# Reading side-chain changes in a nanobody against an IclR helix-turn-helix domain protein

The starting design is a nanobody (VHH) of 124 residues, and it has no reliably modelled position on its target, an IclR helix-turn-helix domain protein. All structures and binding outcomes described here come from computation, not measurement.

Target sequence: MDDEIDPALIAILAQLWRAAQETPGRAWSLAKLSKQSGVPMSSLRRHLTALSDAALLDPANSGNADESRENAANTPTAALSEAGRELCAQLFAQAPPEIDQS

Starting design: QVQLVESGGSLVQPGGSLRLSCAASGRTAPILAMGWFRQAPGKEREFVAAINFLQGSTNYADSAKGRFTLSRDNTKNTVYLQMNSLKPDDTAVYYCAAQTRLGSTRRPSAYDYWGQGTQVTVSS

Predicted starting complex, target first:
Amino acid sequence: MDDEIDPALIAILAQLWRAAQETPGRAWSLAKLSKQSGVPMSSLRRHLTALSDAALLDPANSGNADESRENAANTPTAALSEAGRELCAQLFAQAPPEIDQS
Amino acid sequence: QVQLVESGGSLVQPGGSLRLSCAASGRTAPILAMGWFRQAPGKEREFVAAINFLQGSTNYADSAKGRFTLSRDNTKNTVYLQMNSLKPDDTAVYYCAAQTRLGSTRRPSAYDYWGQGTQVTVSS
């Protein structure tokens, strides 16, 4: 698919976008992202690396445990950066932006 | 704003080679893809090649396949178009373009930023 975006990447972005909308300020674990997106962990990690390289992930939550600087037993997490949220709003925006519901 | 600067356009004989480069600077938004287009006199601007930075994939027009190679440098802000086995039909102004929003890499309307172009002339 020379010009098509990989369906796995779309699924991952959808879940990162959902997390940003439903639980602002709380990054999801890679395990949760893998489960919710249906994307295997190895493919998830490759796509997250590419998104991080493009500055579309929050630097503190880029799917790399070393990047998080947390305790050694910490679960790696990923979340969209501001640029990543703008991209997802365009990619998935068929409705007005949601505001905090609680 | 993104600024794109092409270089490498020249006059060459048929069968010759050229390498075009395009450097991107002034990053106000992430660049998601970069591409090359060309326009010959009296013709519409046509797609040549593009690289998707999110997936690392390259895409070529049929006229470029097997002769042209698009690559990206280590800094990820410069792309190169290696053009081999050049033909008179390749004569055109070659434009570098960048996408900061997702879209088809083959369509000019999907690109937000454009360089000024570099002339490639293939003549006997």
């Amino acid at each position: 698919m020379d010009d098509e975006i990989d369906p796995a990447l779309i699924a991952i972005l959808a879940q990162l976008w959902r997390a940003a909308q439903e639980t602002p300020g709380r990054a999801w674990s890679l395990a949760k992202l893998s489960k919710q997106s249906g994307v295997p962990m190895s493919s998830l990690r490759r796509h997250l690396t590419a998104l991080s390289d493009a500055a579309l992930l929050d630097p503190a939550n880029s799917g790399n445990a070393d990047e998080s600087r947390e305790n050694a037993a910490n679960t790696p997490t990923a979340a969209l950066s501001e640029a990543g949220r703008e991209l997802c709003a365009q990619l998935f925006a068929q409705a007005p932006p949601e505001i905090d519901q609680s | 704003q993104v600024q794109l600067v092409e270089s490498g356009g020249s006059l060459v004989q048929p069968g010759g080679s050229l390498r075009l480069s395009c450097a991107a600077s002034g990053r106000t938004a992430p660049i998601l893809a970069m591409g090359w287009f060309r326009q010959a006199p009296g013709k519409e601007r046509e797609f040549v090649a593009a690289i998707n930075f999110l997936q690392g994939s390259t895409n070529y027009a049929d006229s470029a396949k097997g002769r042209f190679t698009l690559s990206r440098d280590n800094t990820k802000n410069t792309v190169y178009l290696q053009m081999n086995s050049l033909k008179p039909d390749d004569t055109a102004v070659y434009y570098c373009a960048a996408q900061t929003r997702l879209g088809s890499t083959r369509r000019p309307s999907a690109y937000d930023y454009w360089g000024q172009g570099t002339q490639v002339t293939v003549s006997s």

Residues are numbered sequentially along each chain, not by an antibody scheme. Every change is in the binder, within its loops CDR1, CDR2 and CDR3. Each variant is made from, and compared with, the working design, meaning the best one so far.

## p.Leu32Lys and p.Leu102Val

Q: What follows from pairing p.Leu32Lys in CDR1 with p.Leu102Val in CDR3?

A: Predicted binding is reduced. One leucine gives way to a charged side chain and the other to a shorter one, but neither design docks convincingly, so contacts cannot explain the loss. The starting design stays.

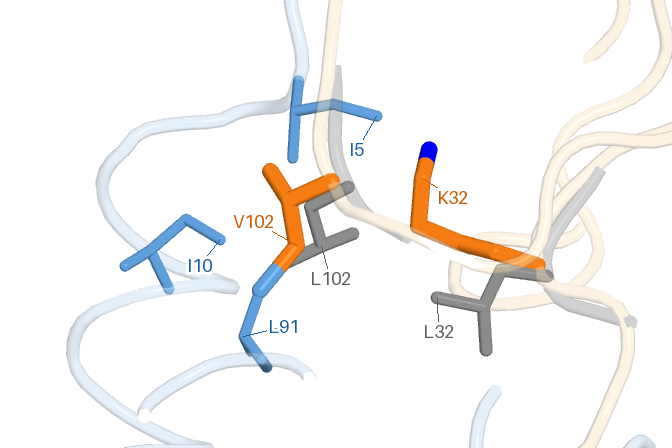
p.Leu32Lys and p.Leu102Val near target Ile5, Ile10 and Leu91, with the old binder laid onto the new pose, old side chains gray, new ones orange and target residues blue. Here and below, any dashes link polar atoms that lie close in one sampled model; the text follows the consensus of the predictions, so the two can differ.

## p.Leu102Tyr

Q: How does p.Leu102Tyr, which puts an aromatic ring in CDR3, fare?

A: It is predicted to impair binding and is dropped. The binder's placement remains uncertain, leaving no dependable contacts to interpret.

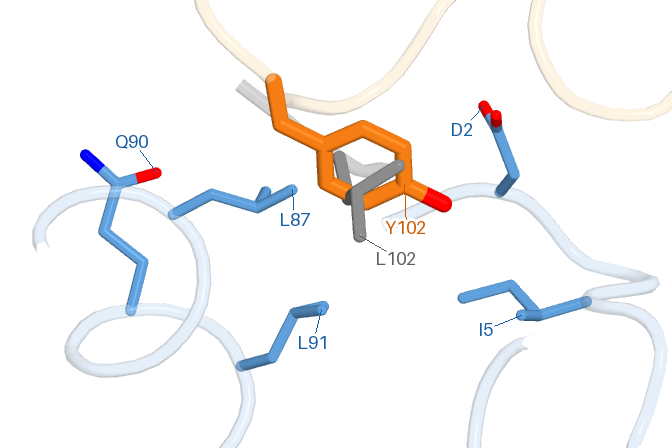
p.Leu102Tyr with target Asp2, Ile5, Leu87, Gln90 and Leu91.

## p.Pro30Met

Q: What does p.Pro30Met do by replacing a rigid CDR1 residue with a flexible one?

A: Predicted binding is essentially unchanged. There is still no trustworthy pose, and proline stays.

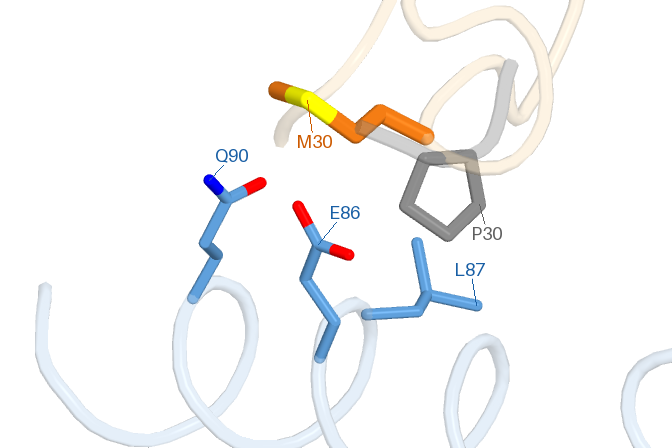
p.Pro30Met near target Glu86, Leu87 and Gln90, with the old binder laid onto the new pose.

## p.Ala110Phe

Q: What is the effect of adding bulk to CDR3 with p.Ala110Phe?

A: The change is predicted to be beneficial, and the variant becomes the working design. The binder now takes up a definable position, yet Phe110 makes no lasting contact with the target. Its influence may be indirect, perhaps through the shape of CDR3.

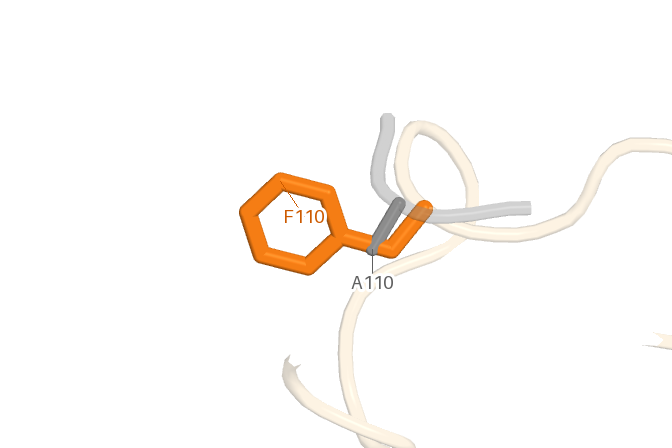
p.Ala110Phe, with no target residue close enough to be drawn.

## p.Ser104Arg

Q: How does the design respond to p.Ser104Arg in CDR3?

A: Predicted binding is improved, and the change is kept. Serine hydrogen-bonds to target Asp3, whereas arginine lies against that residue. A long, positive side chain plausibly suits the target's acidic N-terminal loop, although no salt bridge appears.

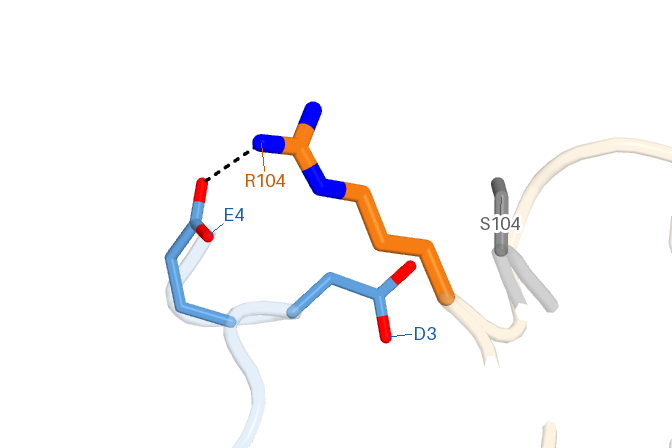
p.Ser104Arg beside target Asp3 and Glu4.

## p.Leu54Tyr

Q: What happens with p.Leu54Tyr in CDR2?

A: The variant is predicted to bind much more weakly and is discarded. Binder Leu54 nestles among target Leu9 and Leu51, both in helices, and Leu56 in a loop. With tyrosine, the binder loses its defined placement. This hydrophobic patch probably fits leucine closely and accommodates a larger, hydroxyl-bearing ring poorly.

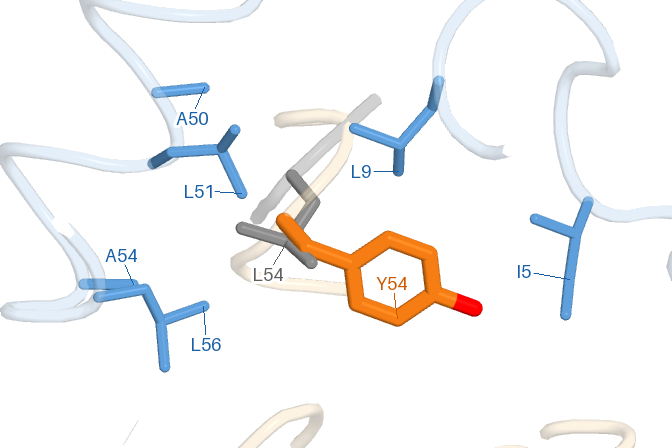
p.Leu54Tyr among target Ile5, Leu9, Ala50, Leu51, Ala54 and Leu56.

## p.Arg104Ser and p.Pro108Glu

Q: What comes of combining p.Arg104Ser and p.Pro108Glu in CDR3?

A: Predicted binding is reduced, so neither is kept. Ser104 restores the hydrogen bond to target Asp3 in place of arginine's packing, while position 108 stays clear of the target as either residue. The loss fits the earlier preference for arginine, but a contribution from Glu108 cannot be excluded.

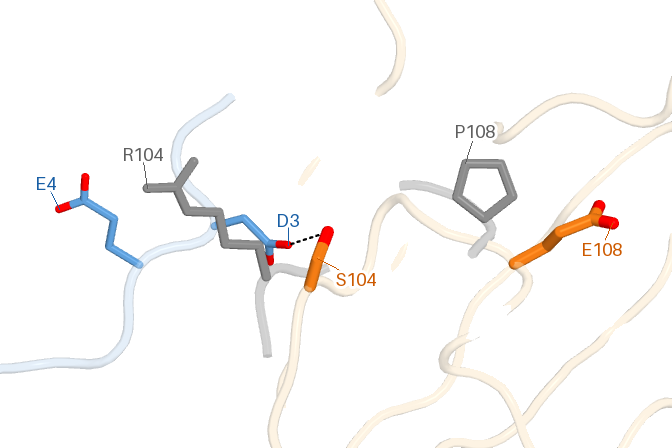
p.Arg104Ser and p.Pro108Glu, shown with target Asp3 and Glu4.

## p.Gln55Lys

Q: What does a positive charge in CDR2, from p.Gln55Lys, do?

A: It is predicted to be deleterious, and glutamine stays. Gln55 rests against target Ile5, Asp6 and Leu9 and hydrogen-bonds to the Asp6 backbone. Lysine only grazes Asp2 and Glu4. Binder Leu54 also loses touch with target Leu56, and binder Leu102 with target Ile5. The amide seems to seat this region in a way that opposite charge cannot replace.

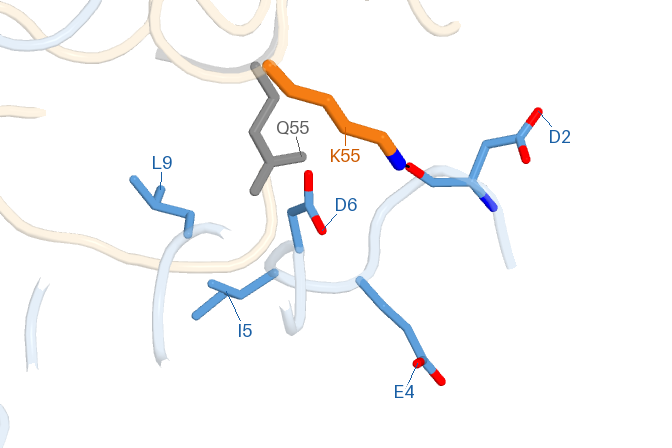
p.Gln55Lys with target Asp2, Glu4, Ile5, Asp6 and Leu9.

## p.Leu102Ile and p.Arg106Lys

Q: How do two conservative CDR3 changes, p.Leu102Ile and p.Arg106Lys, fare together?

A: The variant is predicted to bind more tightly, and both are carried forward. Ile102 keeps leucine's contacts with target Ile5 and Leu91 and also reaches helical Leu87. Lys106, like arginine, leans on target Asp3 and makes a backbone hydrogen bond to it. A better hydrophobic fit at 102 is plausible, but the two changes are not tested separately.

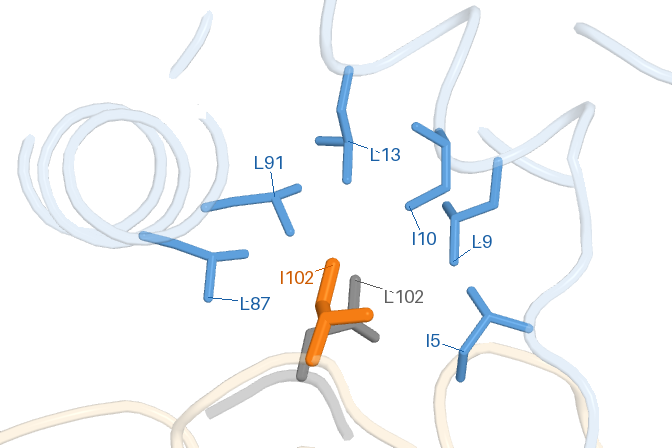
p.Leu102Ile among target Ile5, Leu9, Ile10, Leu13, Leu87 and Leu91.

## p.Leu54Gly, p.Ser57Leu and p.Gly103Arg

Q: What results from p.Leu54Gly and p.Ser57Leu in CDR2 with p.Gly103Arg in CDR3?

A: Predicted binding is greatly reduced, and all three are dropped. Beforehand, Ser57 has no stable target contact and Gly103 just brushes target Ile5; afterwards, the whole pose is uncertain. Removing the side chain that covers target Leu9, Leu51 and Leu56 is a likely cause, though the added bulk at 57 or 103 may also matter.

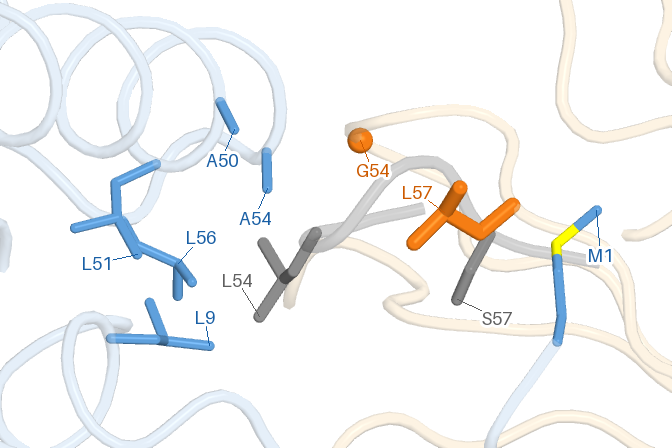
p.Leu54Gly and p.Ser57Leu laid onto the earlier design's pose, with target Met1, Leu9, Ala50, Leu51, Ala54 and Leu56.

## p.Pro30Leu and p.Leu54Thr

Q: What is the outcome of p.Pro30Leu in CDR1 with p.Leu54Thr in CDR2?

A: The pair is predicted to impair binding severely and is set aside. In the working design, Pro30 touches target Leu56 and Ala83, and Leu54 covers the leucine patch. The variant no longer docks reliably. Threonine may be too short and polar for that patch, and losing proline may loosen CDR1; either could be responsible.

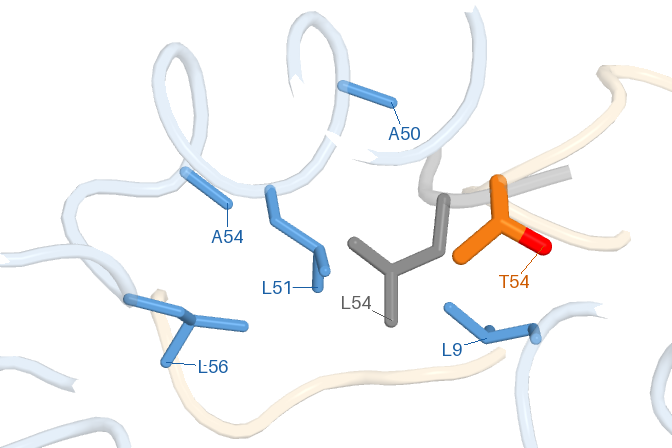
p.Leu54Thr with target Leu9, Ala50, Leu51, Ala54 and Leu56.

## p.Ser57Thr

Q: What does the extra methyl group of p.Ser57Thr do in CDR2?

A: It is predicted to be neutral. Neither small hydroxyl side chain engages the target persistently, which may be why the swap matters little. Serine stays.

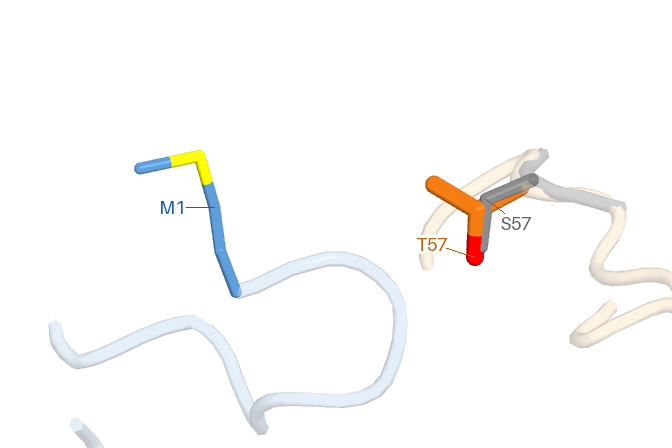
p.Ser57Thr near target Met1.

## p.Phe110Asp

Q: What follows when p.Phe110Asp trades a ring for an acid in CDR3?

A: Predicted binding is about the same, and phenylalanine is retained. Neither residue holds a contact with the target, though binder Arg104 now also meets target Ile5. Since aspartate does about as well, the earlier gain over alanine is unlikely to depend on an aromatic ring.

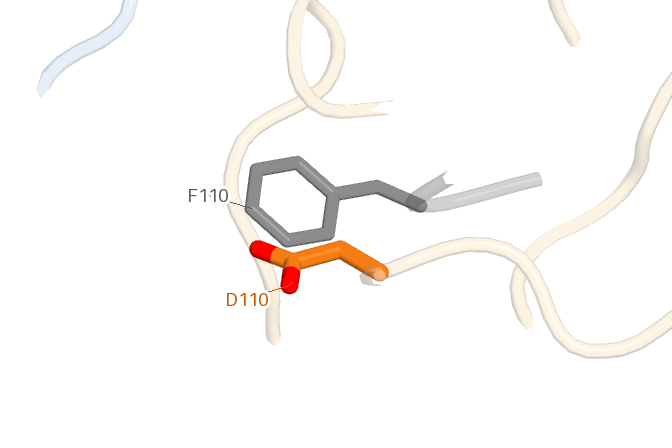
p.Phe110Asp, with no target residue near enough to be shown.

## p.Phe53Leu and p.Ile102Leu

Q: How does p.Phe53Leu in CDR2 fare alongside p.Ile102Leu in CDR3?

A: The variant is predicted to bind more weakly and is not kept. Position 53 makes no regular target contact either way. Leu102 holds on to target Ile5 and Leu91 but loses Leu87, while binder Gln55 picks up target Leu9. This again suggests that isoleucine fits better, although Phe53 could be supporting its own loop.

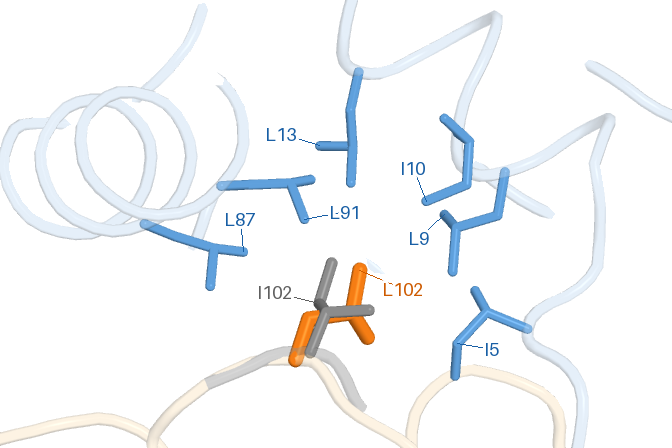
p.Ile102Leu among target Ile5, Leu9, Ile10, Leu13, Leu87 and Leu91.

## p.Pro30Phe and p.Asn59Asp

Q: What happens with p.Pro30Phe in CDR1 and p.Asn59Asp in CDR2?

A: The combination is predicted to be strongly deleterious, and both are discarded. Pro30 sits against target Leu56 and Ala83, and Asn59 lightly touches target Asp2 and Asp3, but the variant has no dependable placement. Phenylalanine may crowd the proline's site, and the new aspartate may be repelled by the acidic loop.

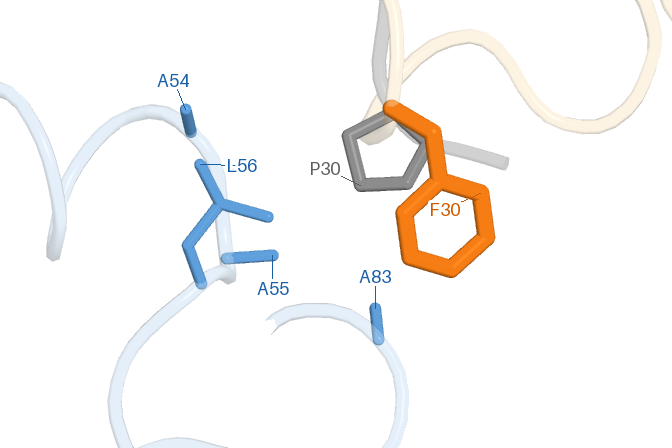
p.Pro30Phe laid onto the earlier design's pose, with target Ala54, Ala55, Leu56 and Ala83.

## p.Arg104Thr

Q: What is the effect of p.Arg104Thr in CDR3?

A: Predicted binding is reduced, so arginine stays. Threonine, like serine, hydrogen-bonds to target Asp3 instead of lying along it. A new salt bridge between binder Lys76 and target Asp53 does not make up the difference. Length or positive charge appears to be worth more here than a short hydroxyl's hydrogen bond.

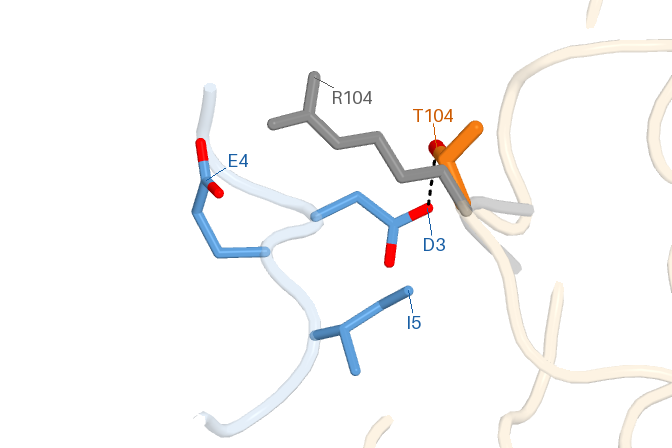
p.Arg104Thr beside target Asp3, Glu4 and Ile5.

## p.Leu32Val, p.Gly56Asp and p.Pro108Glu

Q: What comes of p.Leu32Val in CDR1, p.Gly56Asp in CDR2 and p.Pro108Glu in CDR3?

A: Together they are predicted to improve binding, and all three are kept. Leu32 presses against target Leu87, whereas the smaller valine only skims Leu56 and Leu87. Binder positions 56 and 108 have no sustained target contact before or after, but binder Asn59 gains a hydrogen bond to target Asp3. The loops may settle slightly differently, though no single change can be credited.

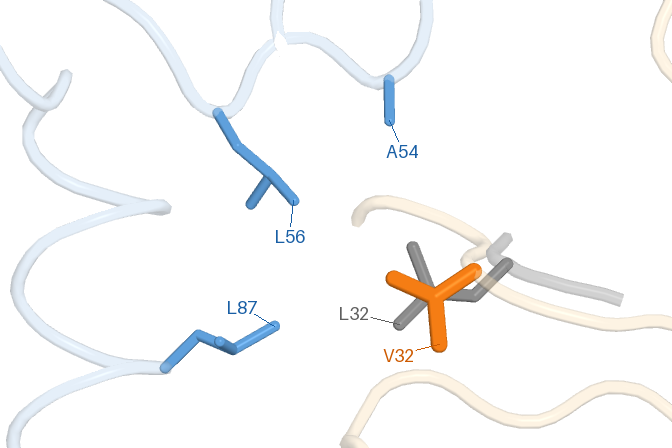
p.Leu32Val near target Ala54, Leu56 and Leu87.

## The resulting design

This last variant is the best overall. It is predicted to bind far more tightly than the starting design, with a confidently modelled interface. It carries p.Leu32Val, p.Gly56Asp, p.Leu102Ile, p.Ser104Arg, p.Arg106Lys, p.Pro108Glu and p.Ala110Phe.

Final design: QVQLVESGGSLVQPGGSLRLSCAASGRTAPIVAMGWFRQAPGKEREFVAAINFLQDSTNYADSAKGRFTLSRDNTKNTVYLQMNSLKPDDTAVYYCAAQTRIGRTKRESFYDYWGQGTQVTVSS

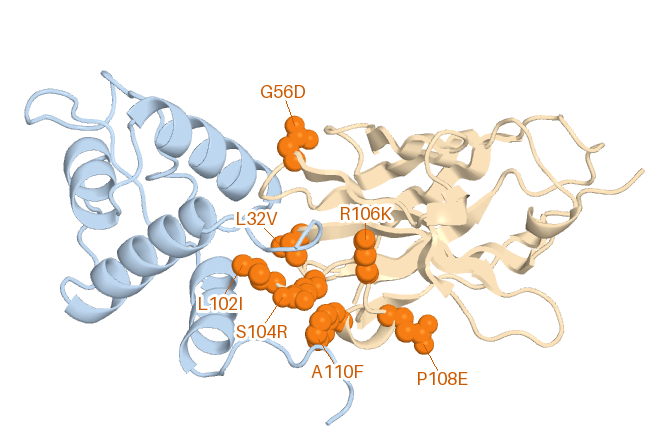
The whole final complex, with the target pale blue, the binder pale orange and side chains that differ from the start as orange spheres.

## What this target wants from a binder

The predictions favor close-fitting aliphatic side chains on the target's hydrophobic surface. Binder Leu54 covers target Leu9, Leu51 and Leu56, and binder Ile102 spans target Ile5, Leu87 and Leu91. Binder Pro30 meets target Leu56 and Ala83.

Along the target's acidic N-terminal loop, they favor hydrogen-bonding and positive side chains. Binder Gln55 bonds to the backbone of Glu4 and Asp6. Binder Asn59, Thr105 and the Lys106 backbone bond to Asp3, with Arg104 alongside, and Lys106 forms a salt bridge with Asp2. Elsewhere, binder Arg107 pairs with target Asp100, and binder Arg101 rests on target Gln90.

The predictions argue against tyrosine at binder position 54, lysine at 55 and a short hydroxyl side chain at 104. Glycine or threonine at 54, leucine or phenylalanine at 30 and aspartate at 59 also look risky, though each is seen only in combination. Positions 57 and 110 tolerate the single swaps tried once the binder has a defined pose.